User: What is the target?

Model: It is a DUF4164 family protein from Pseudomonadota, possibly just one domain of it.

User: I have these sequences for it and for the starting antibody Fv.

Target: MADGNDAQRELNEITGALDVLFTLRVEFATWLEEAQSEERKEELDNVFRHVAAMEEEFQRRREAIAKQLAGG

Starting design: VH: QVQLVQSGAEVKKPGASVKLSCKASGFTFTGYYISWVRQAPGQGLEWMGEIDPKSGETNYAQKFQGRVTITADTSTSTAYMELSSLRSEDTAVYYCARHLIFKPDPIGDGSIVLIISWGQGTLVTVSS VL: DIQMTQSPSSLSASVGDKVTITCHASQGISDSLAWYQQKPGKAPKPLIYAASRLLSGVPSRFSGGGSGADYTLTISSLQPEDFATYYCQQSYRYPITFGQGTKVEIK

Computed backbone of the complex, before any changes:
């Protein structure tokens, strides 16, 4: 009950963070479409990959909390 | 530059199969899903299915289930779509596309999908 | 399958006009909607995702709105380069489906 409310709050916060990370992935992917130099493309693609890696970690954490709430 | 370069036009008879390719360059291939979307002459867009190249996971529209196979080869950054048992109504331009996906609710339905870039399209004509 | 119905199917307008295209989903889709522009002989290009989020590089005269099952694409001041067919696309539930398209013609 109190633990369920805390877990739900954390789930909401992590989901908000993932939304921001997704927005960043979209922005960097969009800028990659428009990039004019290979150096700029490499920079943008590198940042995209780092954002994606952070997103994957936060997704694993979200999944764990969601399982906790579903199980009990 | 970001590119999705598709294989050339195909002419097929009813009952045959076609396998189309989509070569990606200019972006991290495993960072995006690859979708296949078709457009019959003078008609709208129809989503066929997708693949996550990183995991190999696929999703297909039920209309094509059993006839479509989507694969990806990460070593060559190339996606493929094979459509079997072709009919005249399968005549269309077939696009591969890369998309980004986000699931706002971890438990429920719903994904935000943005198809950010598309290949040039491949015309497949099915005629007897 | 979630059906997406666009209105109107076609329209003709003058440069400078405000244009509104609507997209109705057969059920609520919780802002899981994108808009695309397609010019003749070319692949579509994205304009908007998550109902209202404008992609970088897309002119600010384009905006998206709505919620639930009913969404809009607005072009605040139509330009000659906006001649195209526009599609909405839902991703709330597989299969991903598109509206039938709205053809915008400029005099």
């Amino acid at each position: 009950m109190a633990d369920g409310n805390d877990a739900q709050r954390e789930l909401n916060e992590i989901t908000g963070a993932l939304d921001v990370l997704f927005t960043l992935r979209v922005e960097f992917a969009t800028w990659l479409e428009e990039a004019q130099s290979e150096e700029r493309k490499e920079e943008l693609d590198n940042v995209f990959r780092h954002v994606a890696a952070m997103e994957e970690e936060f997704q694993r954490r979200r999944e764990a909390i969601a399982k906790q709430l579903a199980g009990g | 530059q970001v590119q999705l370069v598709q294989s050339g036009a195909e002419v097929k008879k009813p009952g045959a199969s076609v396998k189309l390719s989509c070569k990606a360059s200019g972006f991290t291939f495993t960072g995006y899903y690859i979708s296949w979307v078709r457009q019959a002459p003078g008609q709208g867009l129809e989503w066929m299915g997708e693949i996550d190249p990183k995991s190999g996971e696929t999703n297909y529209a039920q209309k094509f289930q059993g006839r479509v196979t989507i694969t990806a080869d990460t070593s060559t950054s190339t996606a493929y779509m094979e459509l079997s048992s072709l009919r005249s109504e399968d005549t269309a331009v077939y696009y591969c596309a890369r998309h980004l996906i986000f699931k706002p609710d971890p438990i429920g339905d719903g994904s935000i999908v943005l198809i950010i870039s598309w290949g040039q399209g491949t015309l497949v004509t099915v005629s007897s | 399958d979630i059906q997406m119905t666009q209105s109107p199917s076609s329209l003709s307008a003058s440069v400078g006009d405000k244009v509104t295209i609507t997209c109705h989903a057969s059920q609520g889709i919780s802002d899981s909607l994108a808009w695309y522009q397609q010019k003749p002989g070319k692949a579509p290009k994205p304009l908007i995702y998550a109902a209202s989020r404008l992609l970088s590089g897309v002119p600010s005269r384009f905006s998206g709105g709505g919620s639930g099952a009913d969404y809009t694409l607005t072009i605040s001041s139509l330009q000659p380069e906006d001649f195209a067919t526009y599609y909405c696309q839902q991703s709330y539930r597989y299969p991903i489906t598109f509206g039938q398209g709205t053809k915008v013609e400029i005099k």

What is the site like?

Model: It is helical, with a hydrophobic stretch including L18, F22, V26, A29 and F48 among charged residues such as D19, E33, D45, R49 and E56. Binder residues are marked VH or VL and numbered sequentially along each chain, not by an antibody scheme; unmarked residues are the target's. All structures and outcomes here are computed predictions, with no binding measured in an assay.

User: Each round builds on the incumbent, the best design so far. What does VH I101L do?

Model: VH I101, in CDR-H3, hydrogen-bonds to R25 through its backbone. The variant ranks about level with the starting design, which stays. Leucine keeps that bond, as expected for a contact that needs no particular side chain.

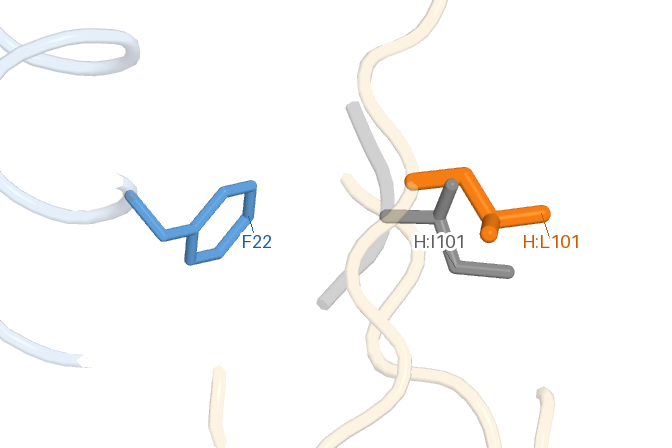
VH I101L beside target F22, with the old side chain gray, the new one orange and the target blue. These views use one predicted model apiece and draw its polar contacts as dashes; a bond that most other predictions lack is treated as absent in the text.

User: And the same replacement together with VH K54Y?

Model: VH K54, in CDR-H2, forms a salt bridge with E56. The pair comes out behind in the prediction. VH L101 keeps its backbone bond, but the tyrosine finds no steady partner. Since VH I101L alone is neutral, the lost charge pair is the likely cause.

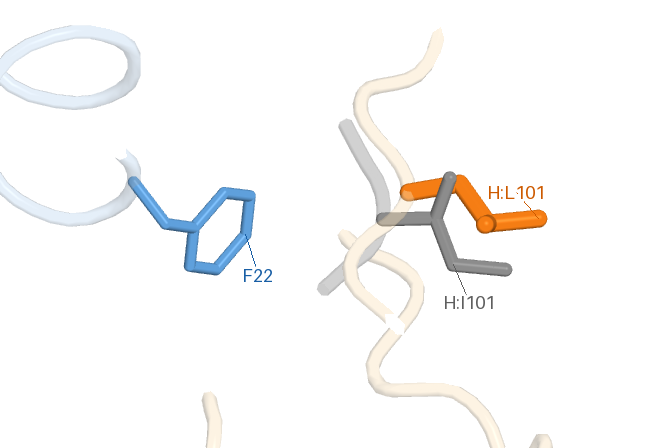
VH I101L near target F22.

User: What about VH G31P with VH Y32E?

Model: In CDR-H1, VH G31 only grazes R25 and F48, while VH Y32 rests against A29 and F48. The calculation has no real preference, so the incumbent stays. The proline brushes A52, and the glutamate keeps F48 but not A29. VH V2 and VH I116 also lose some packing. The contacts do not explain why these losses cost so little.

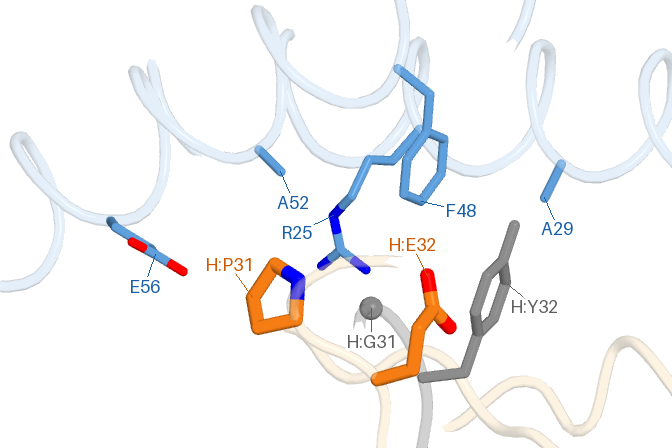
VH G31P and VH Y32E among target R25, A29, F48, A52 and E56.

User: How do VH I112F and VL R53H fare?

Model: VH I112, in CDR-H3, lies against F22. VL R53, in CDR-L2, makes a salt bridge with D19 and a hydrogen bond to T23. The modelled interaction gets weaker. Phenylalanine still meets F22, but histidine holds neither partner, and VH F102 loses touch with D19. Histidine, shorter and mostly uncharged, is probably a poor substitute beside D19, though neither replacement is tested alone.

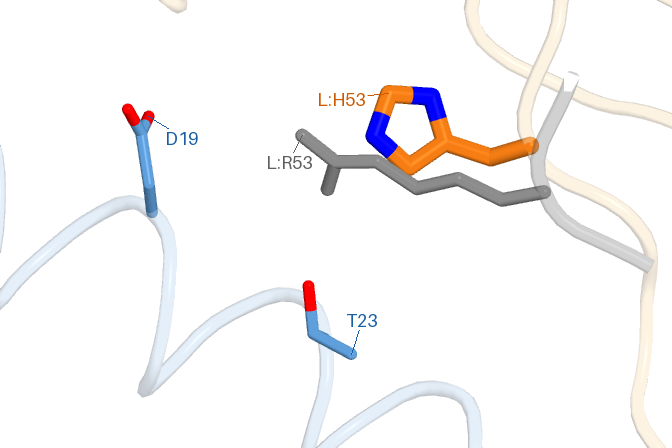
VL R53H with target D19 and T23.

User: What happens with VH T28R and VL S56N?

Model: VH T28, in CDR-H1, hydrogen-bonds to D45 through both backbone and side chain, and also bonds to and leans on R49. VL S56, in CDR-L2, hydrogen-bonds to W31. This design is inferior by the score. The arginine gains a salt bridge with D45 but loses threonine's hydrogen bonds and brings positive charge close to R49. The asparagine bonds to T30 and the E27 backbone and touches W31, while VL L55 settles against T30. Those gains may not offset disrupting a spot where a small hydroxyl serves two oppositely charged neighbors.

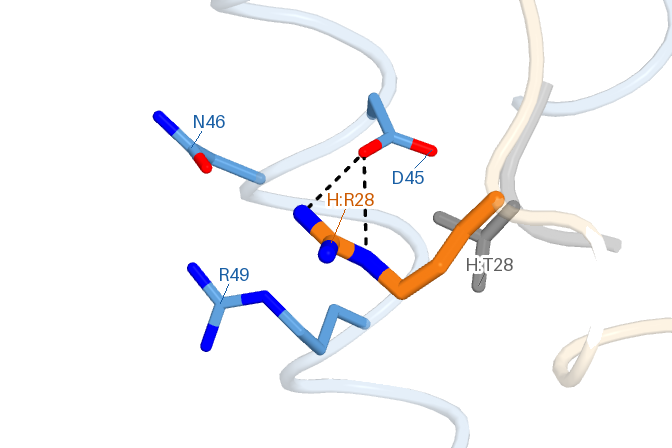
VH T28R with target D45, N46 and R49.

User: And VH G31S with VL Y49R?

Model: VH G31 has only its faint contacts with R25 and F48, and the framework residue VL Y49 covers F22 and V26. The ranking hardly moves, and neither replacement is kept. Serine now meets F48, while arginine retains both hydrophobic partners, presumably through its long stem, and bonds to T23. Elsewhere, gains such as VH R98 bonding to the A29 backbone may balance losses such as VH I112 leaving F22.

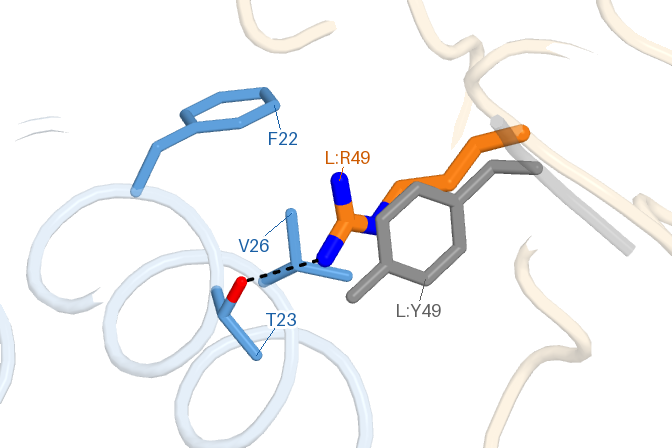
VL Y49R with target F22, T23 and V26.

User: What do VH I101T and VH F102I do?

Model: VH I101 has its backbone bond to R25, and VH F102 sits against L18, D19 and F22. The modelled interaction is essentially unchanged, so the incumbent stands. Threonine preserves the bond, and isoleucine keeps L18 and F22 while giving up D19. This patch seems to accept a hydrophobic side chain without a ring.

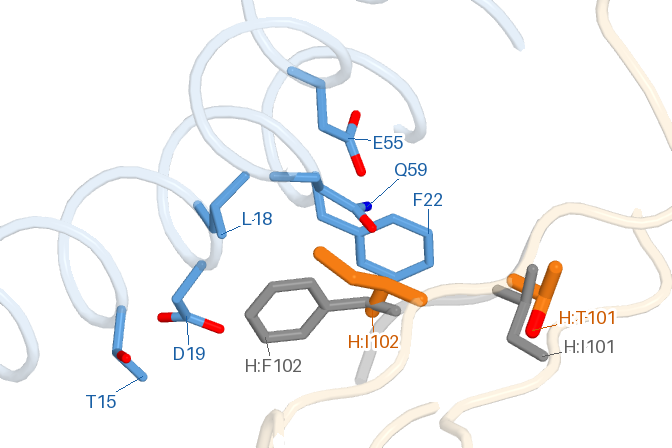
VH I101T and VH F102I near target T15, L18, D19, F22, E55 and Q59.

User: What about VH T28K with VL L55S?

Model: VH T28 bonds to D45 and R49, whereas VL L55, in CDR-L2, only skims T30. The calculation strongly disfavors the pair. Neither new residue holds a steady contact, although VL S56 now touches T30. As with arginine, losing threonine's hydrogen bonds is a plausible cause, but the serine may share the blame.

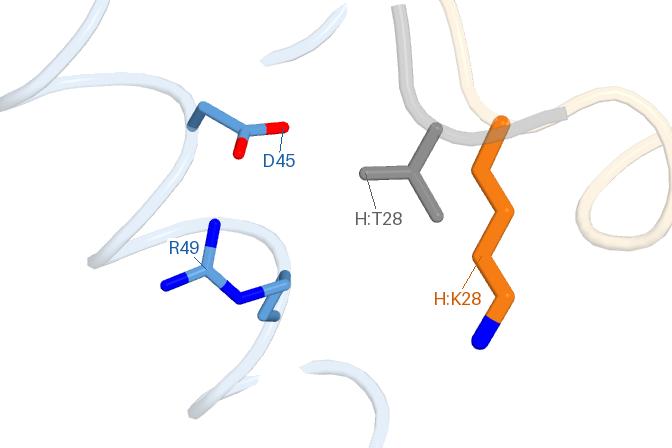
VH T28K with target D45 and R49.

User: And VH P106A alone?

Model: VH P106, in CDR-H3, is in contact with L11, R62 and A66. The variant ranks higher and becomes the incumbent. Alanine keeps only R62, so its contacts do not explain the gain. Removing proline's backbone constraint may let the loop sit more comfortably.

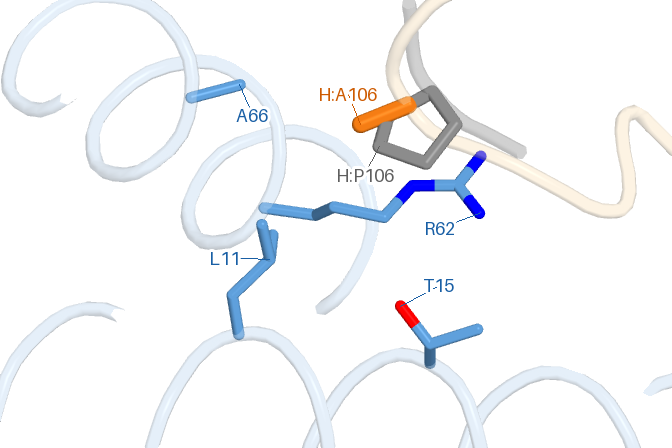
VH P106A with target L11, T15, R62 and A66.

User: How do VH G26D and VH G31V fare?

Model: These CDR-H1 glycines contribute little contact, VH G26 brushing L32 and VH G31 brushing F48. The modelled interaction gets stronger, and both replacements carry forward. Aspartate forms a salt bridge with K41, despite the like charge of nearby E38. Valine nestles against F48 and R49, while VH L100 loses contact with R25. Either new side chain could supply the gain by reaching surface that glycine cannot.

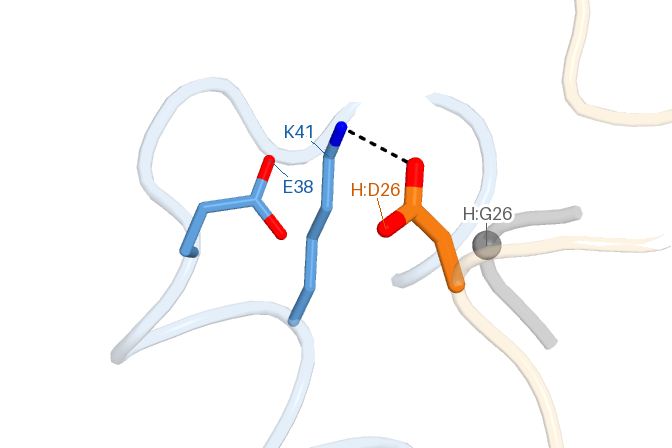
VH G26D with target E38 and K41.

User: What happens with VH F27Y and VH I107Y?

Model: VH F27, in CDR-H1, lightly touches L32 and D45, and VH I107, in CDR-H3, rests on A66. This pair comes out ahead in the prediction and joins the incumbent. VH Y27 remains peripheral, while VH Y107 spans A66 and L11. The larger ring may help by covering the leucine that VH P106 touches in the starting design, though its effect is not isolated.

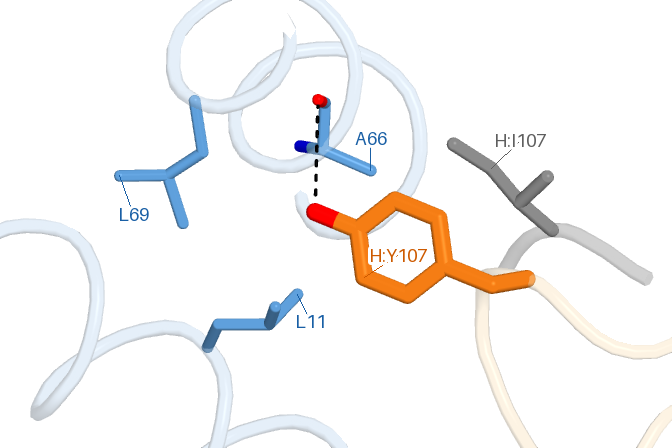
VH I107Y with target L11, A66 and L69.

User: And VH Y27D with VL L55Y?

Model: VH Y27 grazes L32 and D45, and VL L55 grazes V26 and T30. The design ranks far lower. The tyrosine meets V26 and bonds to T30, but the aspartate sits near the equally negative D45. VH D26 loses its salt bridge with K41, and VH T28 its bonds to D45. Repulsion may be unsettling CDR-H1, which would make a lightly touching position matter through its neighbors.

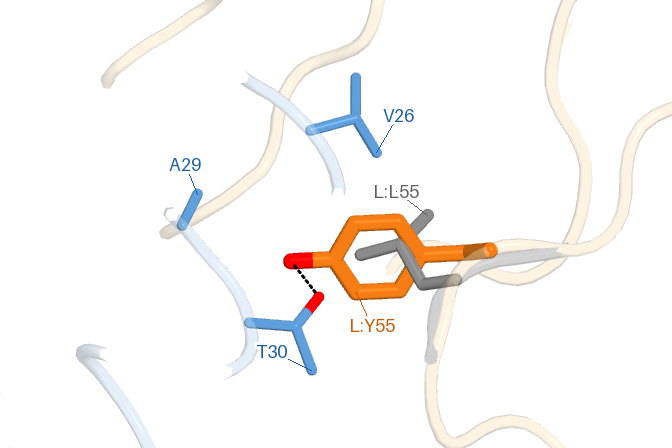
VL L55Y with target V26, A29 and T30.

User: What about VH Y32E with VH P104D?

Model: VH Y32 lies against A29 and F48, and VH P104, in CDR-H3, skims T15 and R62. The result is far inferior by the score. Glutamate again keeps only F48, and aspartate just brushes R62. VH A106 loses R62, and VH Y107 loses L11 and A66. Since VH Y32E is tolerated in an earlier pairing, suspicion falls on the proline's role in shaping the loop, although the background now differs too.

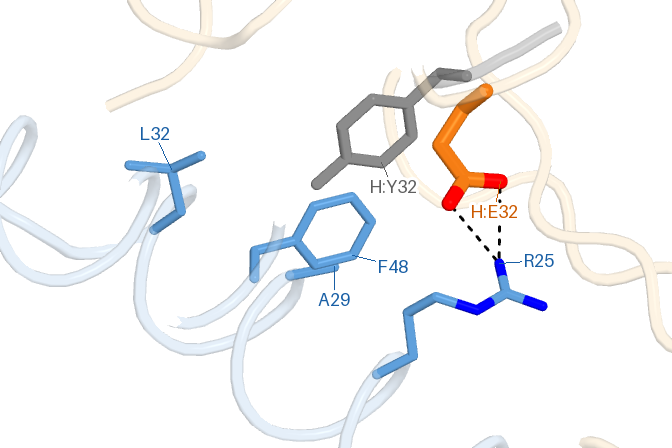
VH Y32E with target R25, A29, L32 and F48.

User: What do VH Y32Q and VH R98V do?

Model: VH Y32 has its contacts with A29 and F48, and VH R98, at the base of CDR-H3, forms a salt bridge with E33. The modelled interaction gets much weaker. Glutamine retains only F48, and valine has no steady partner. VH V31 gains contacts with R25 and A52, but VH D26 leaves K41 and VH T28 loses a bond to D45. The missing E33 salt bridge probably matters, perhaps along with a shift in CDR-H1.

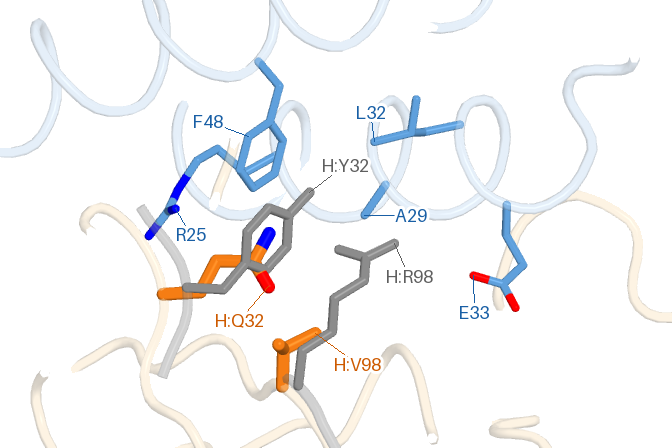
VH Y32Q and VH R98V among target R25, A29, L32, E33 and F48.

User: And VL L55P alone?

Model: VL L55 makes only glancing contact with V26 and T30. The prediction is close to a tie, so leucine stays. Proline lightly touches V26, E27 and T30, and small gains elsewhere, including a backbone bond from VL S56 to E27, bring no clear benefit. This edge position apparently tolerates another compact nonpolar residue.

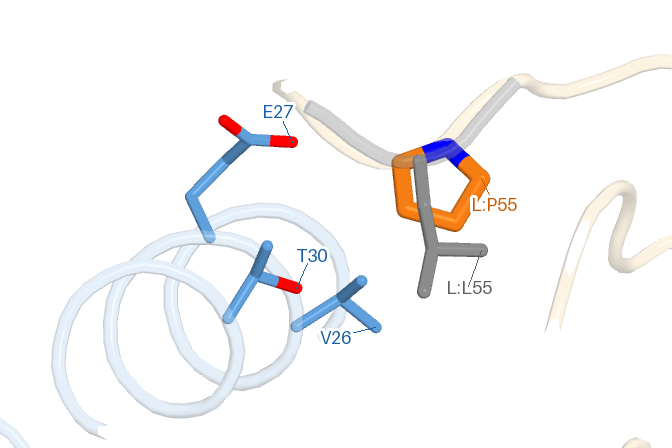
VL L55P with target V26, E27 and T30.

User: Which design is best overall?

Model: The one carrying VH G26D, F27Y, G31V, P106A and I107Y, with VL unchanged. It ranks far higher than the start, and its interface is predicted with confidence.

Final design: VH: QVQLVQSGAEVKKPGASVKLSCKASDYTFTVYYISWVRQAPGQGLEWMGEIDPKSGETNYAQKFQGRVTITADTSTSTAYMELSSLRSEDTAVYYCARHLIFKPDAYGDGSIVLIISWGQGTLVTVSS VL: DIQMTQSPSSLSASVGDKVTITCHASQGISDSLAWYQQKPGKAPKPLIYAASRLLSGVPSRFSGGGSGADYTLTISSLQPEDFATYYCQQSYRYPITFGQGTKVEIK

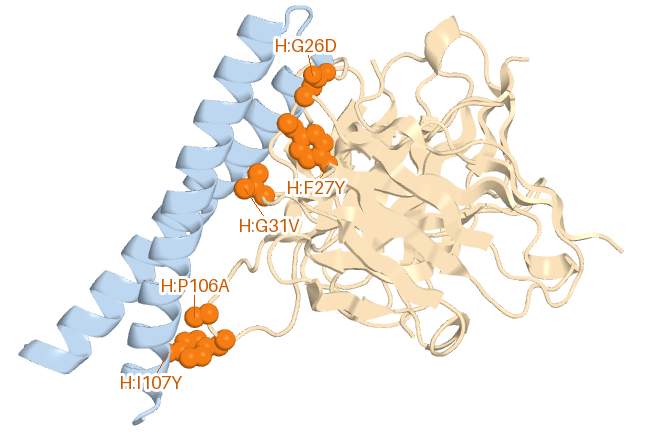
The final complex, with the target pale blue, the binder pale orange and the side chains that differ from the start as orange spheres.

User: What does this target want from a binder?

Model: The predictions favor hydrophobic cover over L18, F22, V26, A29 and F48, supplied by VH Y32, L100, F102, I112, L114 and I116 and by VL Y49. Not all the rings appear essential, and VH 101, which bonds through its backbone, accepts several side chains.

Around that core they favor matched charges: VH R98 for E33, VH K54 for E56, VL R53 for D19 and VH D26 for K41. A small hydroxyl at VH 28 suits D45 and R49. Alanine is preferred to proline at VH 106, while valine at VH 31 and tyrosine at VH 107 extend the packing in higher-ranking pairs.

The calculation disfavors designs that remove those salt bridges, put a long positive side chain at VH 28, or place aspartate at VH 27 or VH 104. These warnings all come from paired replacements, so the blame on any one position remains an inference.